# Substitutions in a minibinder against a HEPN domain-containing protein

Target, a HEPN domain-containing protein: MHKERTKENIYDVCIAEGSYLPLSEFDENQIRDMIKLAFKDLETAKKLIKISTKDSDDWNAIYKLHYDALHTIAEALVRIDKIKIKTHECLFAYLCQKHSELEFNWEFFETIRSKRNRSTYYGESISKEQWKNVELQMNLYIKTLKNALEMQFASSPSFANSP

Starting binder, 68 residues: QADRAARNERRRREIREQLKRLAEDVLEDTDFDDDGDGQQGPRYQEQLRELGQQVGRMLDRALREIDQ

Computed backbone of the complex, before any changes:
């Protein structure tokens, strides 16, 4: 049995491993392009949802497209903090610890990461039922991250002068 | 002092509106209707309750930070 893994424990481990690398700056245009691509992938997933039957293998792709979008948008947010994060686990621990105002749940992040890894590395296909169990919370997290990014851009020096 | 109270009231209104839009966007993107096998209702009710609780916690935290 594994030792208990809390968000604080993992965050401290990630610091000790050097998984949080400071950056001197971030590229706002690159961040905008990352977000744009993530939402294009979500539109593709929505099209698949509309045409996929219960027993289709498409639900695995739908799940992964949402997971990848969530991860990409989270990565974009963390770059505004001027930090590069080496792993998905450390990224999620950072969000739970340093962006606690977003109210992200560590156990949920562990669930979706574990299921994605089993699909990717062990070929376990993700079913429609498994997708439906996480769909609402995945969408909540994606929209929460998008909203947080929009607030950061509204606060940037390029928006300092309001007409 | 009066300006601070007015700014805080505007910030409260903006946060409530922002979180309302967030919840609406989540519901719009989530497909609650499917094959109708009779087991979807309890699942959706639990998930909707959890959505409301999480958005509520985000709201309570943001409002507390304004009031400090």
């Amino acid at each position: 049995m594994h030792k208990e893994r809390t968000k604080e424990n993992i965050y401290d481990v990630c610091i000790a491993e050097g998984s949080y690398l400071p950056l001197s700056e971030f590229d706002e245009n690159q961040i905008r392009d990352m977000i744009k691509l993530a939402f294009k992938d979500l539109e593709t997933a929505k099209k698949l949802i509309k045409i996929s039957t219960k027993d289709s293998d498409d639900w695995n792709a739908i799940y992964k497209l949402h997971y990848d979008a969530l991860h990409t948008i989270a990565e974009a947010l963390v770059r505004i903090d001027k930090i590069k994060i080496k792993t998905h686990e450390c990224l999620f621990a950072y969000l739970c610890q340093k962006h606690s105002e977003l109210e992200f749940n560590w156990e949920f992040f562990e669930t979706i990461r574990s299921k994605r890894n089993r699909s990717t590395y062990y070929g376990e296909s993700i079913s429609k039922e498994q997708w439906k169990n996480v769909e609402l919370q995945m969408n909540l997290y994606i929209k929460t991250l998008k909203n947080a990014l929009e607030m950061q851009f509204a606060s940037s020096p390029s928006f300092a002068n309001s007409p | 002092q009066a300006d601070r109270a007015a700014r805080n009231e505007r910030r409260r209104r903006e946060i409530r509106e922002q979180l309302k839009r967030l919840a609406e966007d989540v519901l719009e993107d989530t497909d609650f209707d499917d094959d109708g096998d009779g087991q979807q209702g309890p699942r959706y009710q639990e998930q909707l309750r959890e959505l409301g609780q999480q958005v509520g916690r985000m709201l309570d935290r943001a409002l507390r930070e304004i009031d400090q």

The site is mostly helical. Target Leu136 and Leu140 form a hydrophobic center, with Lys46 and Lys143 facing binder helix 1, Glu101 and Glu103 facing helix 2, and Lys128 and Lys132 facing the connecting loop. Throughout, Lys46, Ile49 and residues numbered 100 or higher are the target's; all others are the binder's.

None of these binders has been made or assayed, and both structures and binding effects are computed. Each mutant is compared with the parent sequence, the best design up to that point.

## The helix faces and connecting loop

For L22M+V26H+Y44R+R57K, the model expects binding to fall sharply. In the parent sequence, binder Val26 sits among target Leu136, Asn139, Leu140 and Lys143, and Leu22 lies against Lys143 and Thr144. The mutant cannot be placed reliably. Histidine may be too large for position 26, but any of the substitutions could contribute.

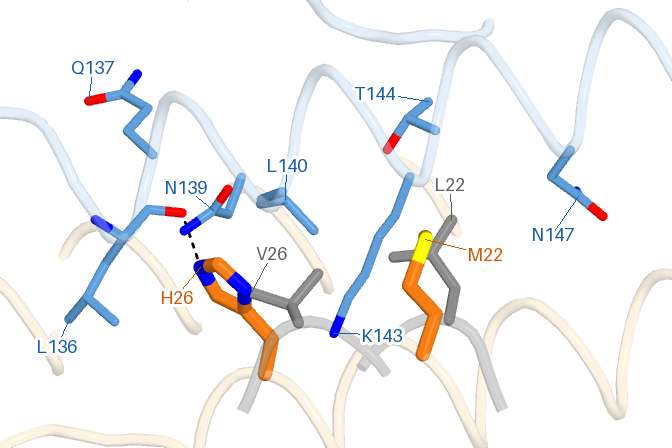
V26H and L22M near target Leu136, Leu140 and Lys143, with old side chains gray, new ones orange and target residues blue. These views use one predicted model apiece and draw its polar contacts as dashes; only those that persist from model to model count as bonds in the text.

The Q18T+D25V+F32I+Q47A mutant is predicted to bind less tightly than the parent sequence. Binder Gln18 loses its hydrogen bond to Asn147, and Gln47 its bond to the Lys132 backbone, probably because the replacements are too short. Val25 still meets Lys143, and position 32 stays peripheral.

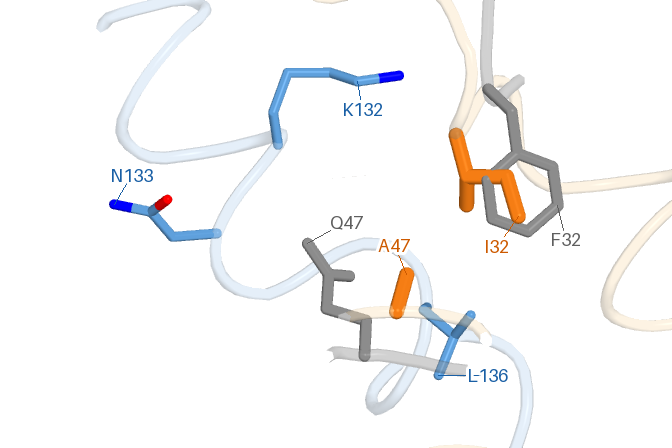
Q47A and F32I beside target Lys132, Asn133 and Leu136.

L22Y+D25I+Q47H+R61F yields a much looser binder in the prediction. No dependable bound arrangement emerges. Phenylalanine cannot reproduce the salt bridge from binder Arg61 to Glu103, and tyrosine may crowd the spot Leu22 occupies beside Lys143, though these effects are not separated.

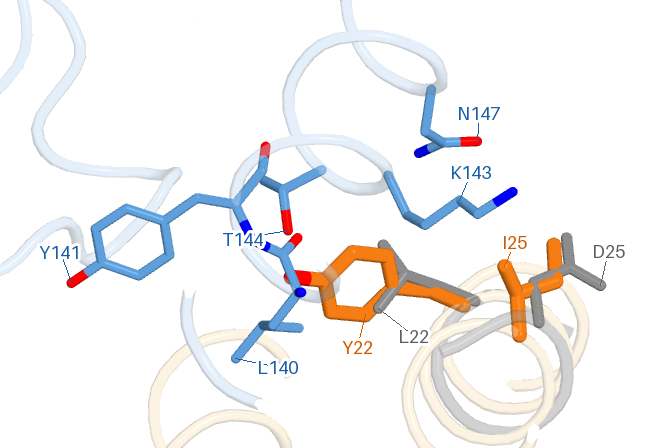
L22Y and D25I, overlaid on the parent's pose, near target Lys143, Thr144 and Asn147.

With D31S+Y44D+L51R+R61M, computed target engagement is greatly reduced. Binder Leu51 normally covers Leu136 and Leu140, where arginine would bring a charge onto a nonpolar surface. Met61 also lacks the charge that pairs with Glu103. Both explanations are inferences, since the mutant's placement is uncertain.

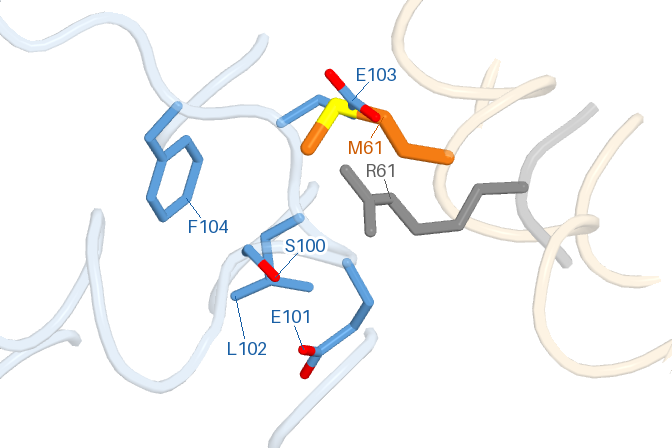
R61M, overlaid on the parent's pose, near target Ser100, Glu101 and Glu103.

L22A+T30L+V55K+R57G severely weakens predicted binding. The model finds no convincing complex. Leucine cannot make binder Thr30's hydrogen bond to Asn139, and Lys55 would put a charge near Leu140. Glycine removes the side chain linking Arg57 to Glu103 and may destabilize helix 2.

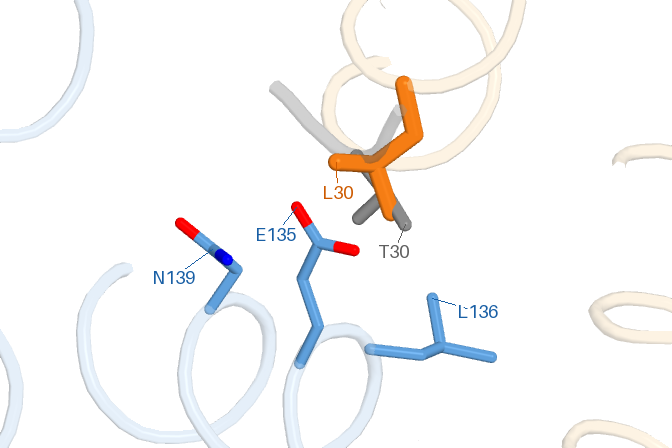
T30L beside target Glu135, Leu136 and Asn139.

If L22V+D31F+D35N+R61K is introduced, binding is expected to stay about the same. The binder loop gives up Asp31's backbone hydrogen bonds and Asp35's salt bridge to Lys128. Lys61 hydrogen-bonds to Ser100 instead of pairing with Glu103, and Val22 keeps contact with Lys143. The lost contacts seem dispensable or offset. The starting design remains the parent sequence.

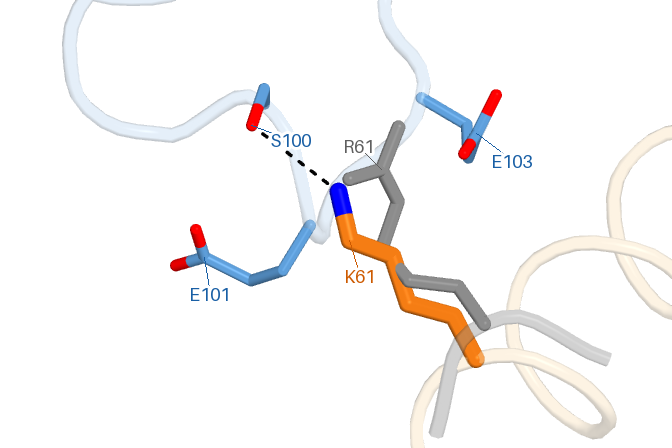
R61K beside target Ser100, Glu101 and Glu103.

## Around target Leu140 and Lys143

For Q54H, the model expects binding to rise greatly. On binder helix 2, Gln54 touches Glu103 and Leu140 and hydrogen-bonds to the Glu103 backbone. His54 keeps these contacts, adds a bond to the Leu102 backbone, and reaches Phe104 and Tyr141. A flat ring with polar nitrogens appears well suited to this mix of aromatic side chains and available backbone. Q54H is carried forward into the parent sequence.

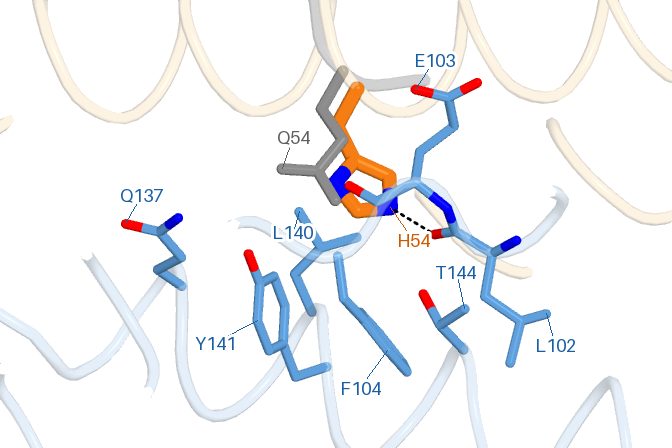
Q54H among target Leu102, Glu103, Phe104, Leu140 and Tyr141.

The L22V mutant should, by the model, bind about as well as the parent sequence. The smaller side chain on binder helix 1 loses Thr144 but retains Lys143 and Asn147, which apparently suffices. The parent sequence keeps leucine.

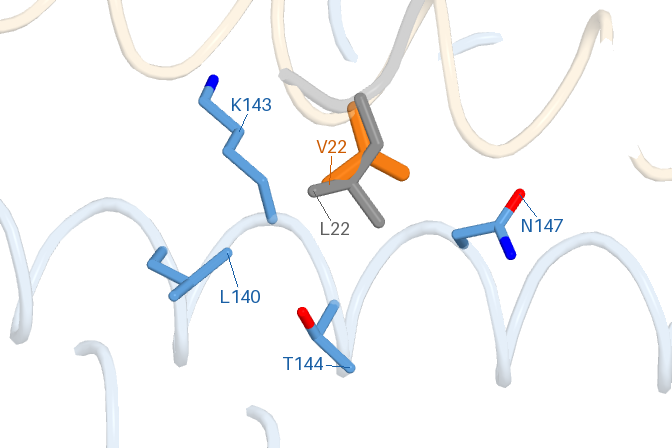
L22V beside target Lys143, Thr144 and Asn147.

V26W gives a far looser predicted binder. Trp26 still meets Asn139, Leu140 and Lys143, and hydrogen-bonds to the Leu136 backbone. However, binder Asp29 loses its packing against Lys46 and its backbone bond to Asn139, and Thr30 leaves Glu135. The bulky ring probably displaces the end of helix 1, outweighing the contacts gained.

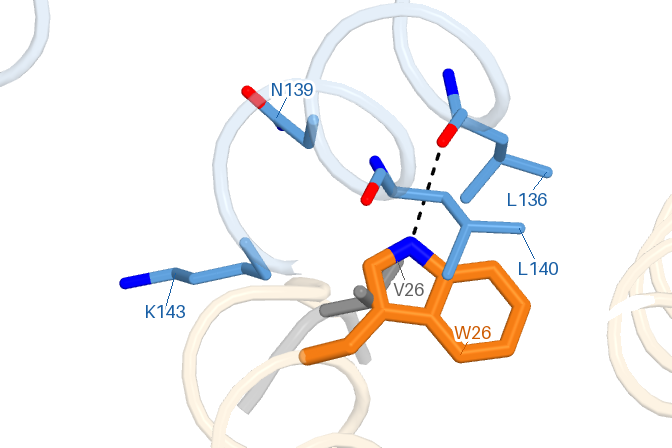
V26W among target Leu136, Asn139, Leu140 and Lys143.

## The rim beside target Leu136

Under L27R, modelled engagement is reduced. Binder Leu27 only grazes Leu136, and Arg27 finds no lasting partner. The losses appear elsewhere: Arg43 lets go of Lys132 and Asn133, and Tyr44 of Lys132. Leu27 may therefore help position other binder residues.

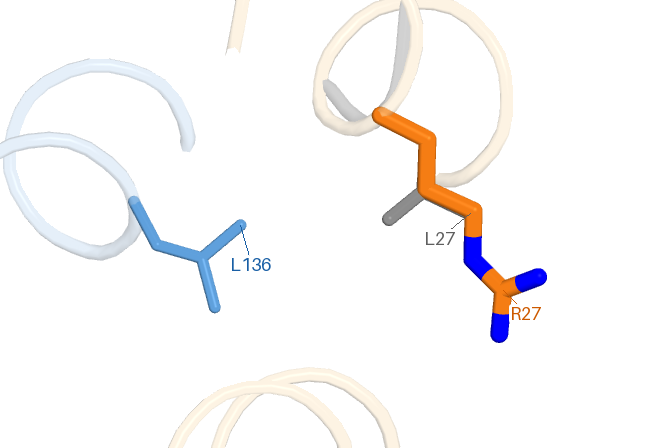
L27R near target Leu136.

L27A+Q47E+L48N+R61N strongly weakens computed binding. Glu47 lacks the amide donor of Gln47 and loses the bonds to the Lys132 and Asn133 backbone. Binder positions 26, 27 and 48 all lose touch with Leu136, while Asn61 replaces the Glu103 salt bridge with a hydrogen bond. The damage may be cumulative.

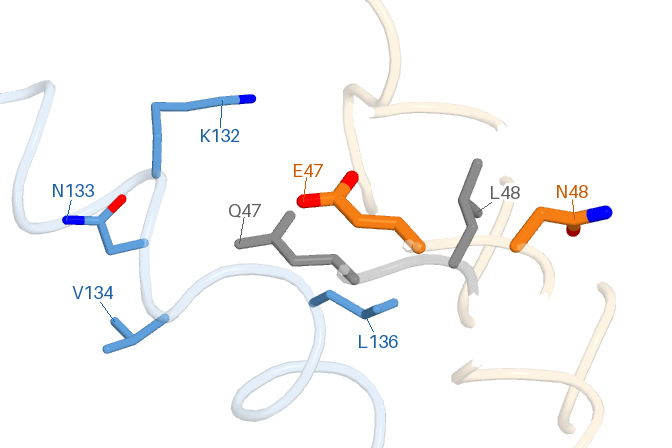
Q47E and L48N near target Lys132, Asn133 and Leu136.

If L48M is introduced, predicted binding stays roughly level. Met48 on binder helix 2 gives up leucine's contact with Leu136, and Gln47 loses its bond to the Asn133 backbone. Neither contact seems essential, and the parent sequence is unchanged.

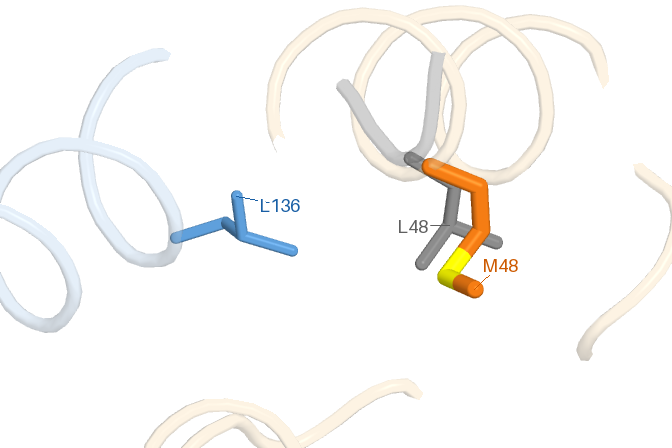
L48M near target Leu136.

## The charged flanks and the center between them

For L22V+D25E+Q40R+R61K, the model expects binding to rise. Where binder Asp25 only rests against Lys143, the longer Glu25 forms salt bridges with Lys143 and Lys146. Lys61 keeps the Glu103 pairing and bonds to the Ser100 backbone. Arg40 makes no stable contact, though Asp34 in the same loop now engages Lys128 and Lys132. With L22V neutral alone, Glu25 is a plausible contributor, but no mutant isolates it. All four substitutions join the parent sequence.

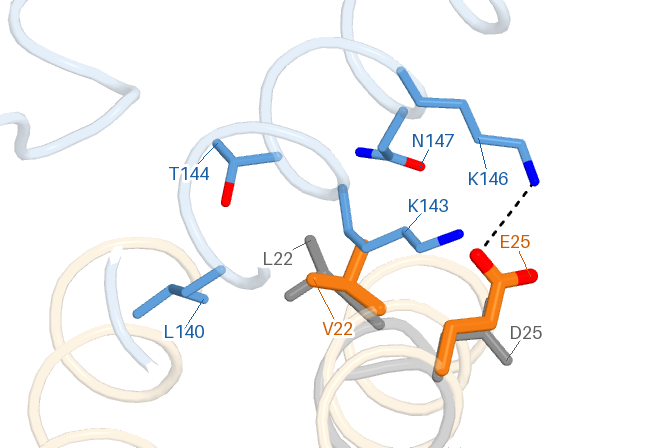
L22V and D25E beside target Lys143, Lys146 and Asn147.

The V26A mutant is expected to bind about as tightly as this parent sequence. Ala26 retains Asn139 and Leu140 but no longer reaches Leu136 or Lys143, while binder Leu51 picks up Leu136. Set beside V26W, this suggests that the position tolerates shrinking better than growing. Valine stays.

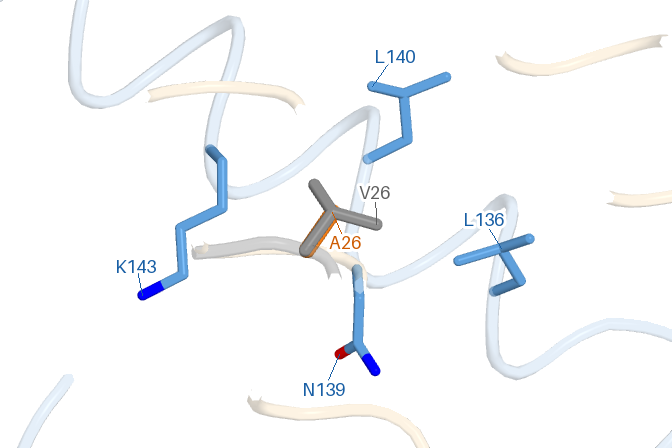
V26A among target Leu136, Asn139, Leu140 and Lys143.

D29N+F32Y+M58N+K61N yields a much weaker binder in the model. Neutral asparagines trade the salt bridges of binder Asp29 (to Lys46 and Lys143) and Lys61 (to Glu103) for hydrogen bonds. Asn58 loses methionine's contacts with Glu103 and Thr144, while Tyr32 still touches Leu136. Lost charge pairing and poorer packing could both matter.

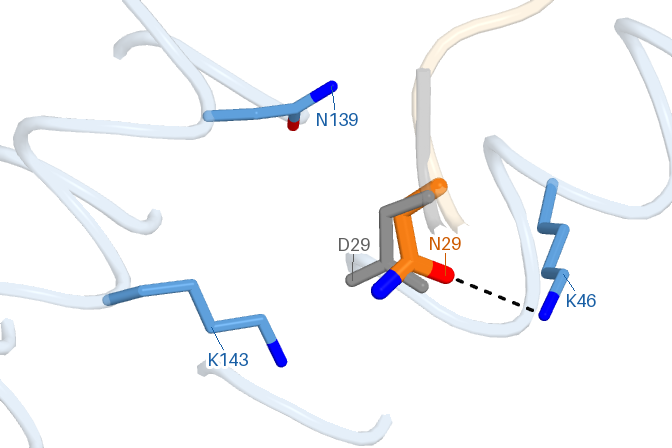
D29N beside target Lys46, Asn139 and Lys143.

With V26E+D34H+L51I+R57M, predicted engagement drops steeply. The mutant has no reliable placement from which to read contacts. Glu26 would bring a larger, charged group against the target leucines, and His34 and Met57 would likely forfeit the salt bridges to Lys132 and Glu103, respectively.

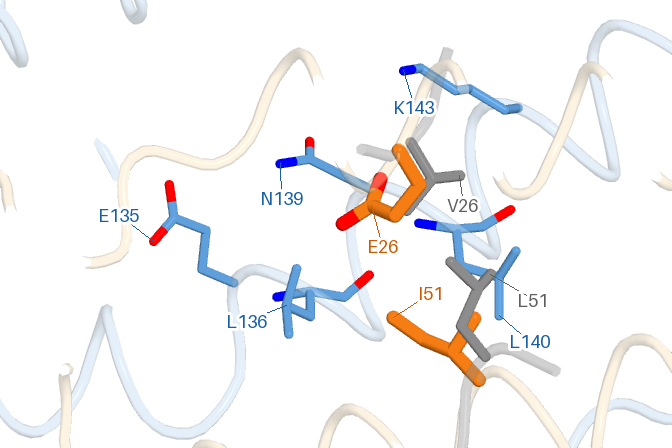
V26E and L51I near target Leu136, Asn139 and Leu140.

L51A has little effect on predicted binding. Binder Leu51 lies against Leu140, whereas Ala51 meets Leu136, as Leu48 now does too. The interface seems able to resettle around a smaller nonpolar residue. The substitution is not kept.

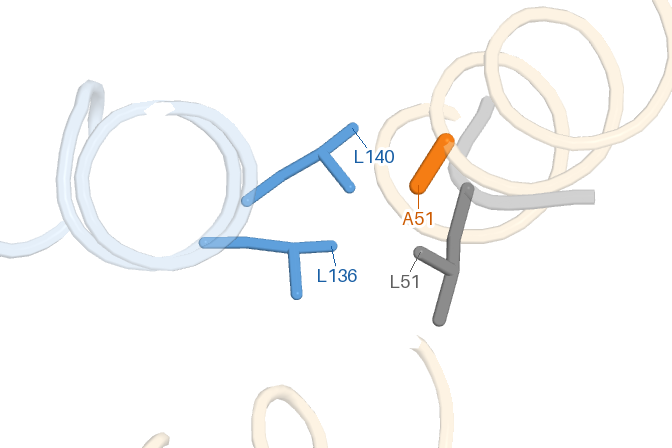
L51A beside target Leu136 and Leu140.

If V22S+D29G+R43N+K61T is introduced, binding is expected to weaken greatly. Ser22 gains a hydrogen bond to Asn147, and position 43 remains marginal. Gly29 and Thr61, however, lose their predecessors' salt bridges, and binder Glu25 no longer pairs with Lys146. New hydrogen bonds again appear not to compensate for lost charge pairs.

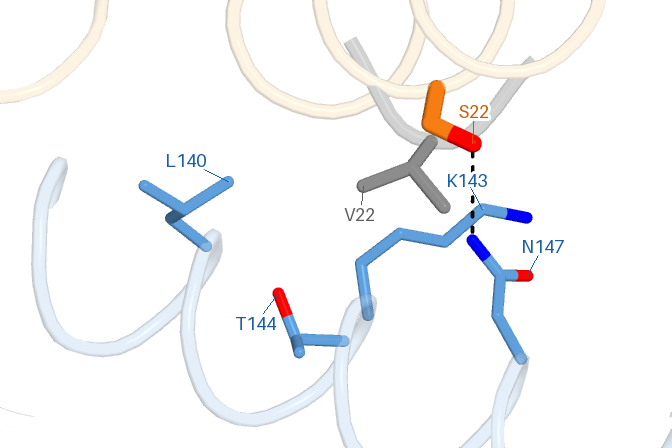
V22S beside target Lys143, Thr144 and Asn147.

## The whole interface

The best design carries L22V+D25E+Q40R+Q54H+R61K. It is predicted to bind far better than the start, with a confidently modelled interface.

Final sequence: QADRAARNERRRREIREQLKRVAEEVLEDTDFDDDGDGQRGPRYQEQLRELGQHVGRMLDKALREIDQ

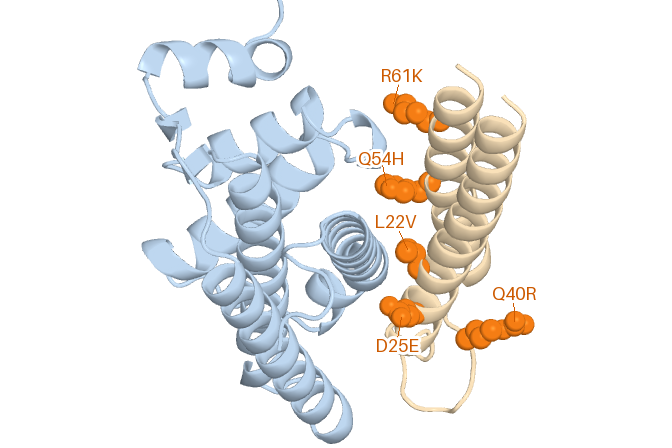
The final complex, with the target pale blue, the binder pale orange and side chains that differ from the start as orange spheres.

The predictions most clearly favor histidine at binder position 54, where it bonds to the target backbone at Leu102 and fits against Leu140 and Tyr141. Over Leu136 and Leu140, they favor a small nonpolar residue at position 26 and a nonpolar one at 51, with alanine tolerated at either individually. Leucine or valine serves at 22.

Around this center they favor complementary charges, although that evidence comes from combined substitutions. Acidic binder residues at 25 and 29 face target Lys46, Lys143 and Lys146, and basic ones at 57 and 61 face Glu103. Thr30, Gln47 and Met58 add polar and packing contacts, and are replaced only in combinations that fare worse.

The predictions argue against bulk at binder position 26 and arginine at 27. More tentatively, they disfavor placing charges over the target leucines or neutralizing positions 29, 57 and 61.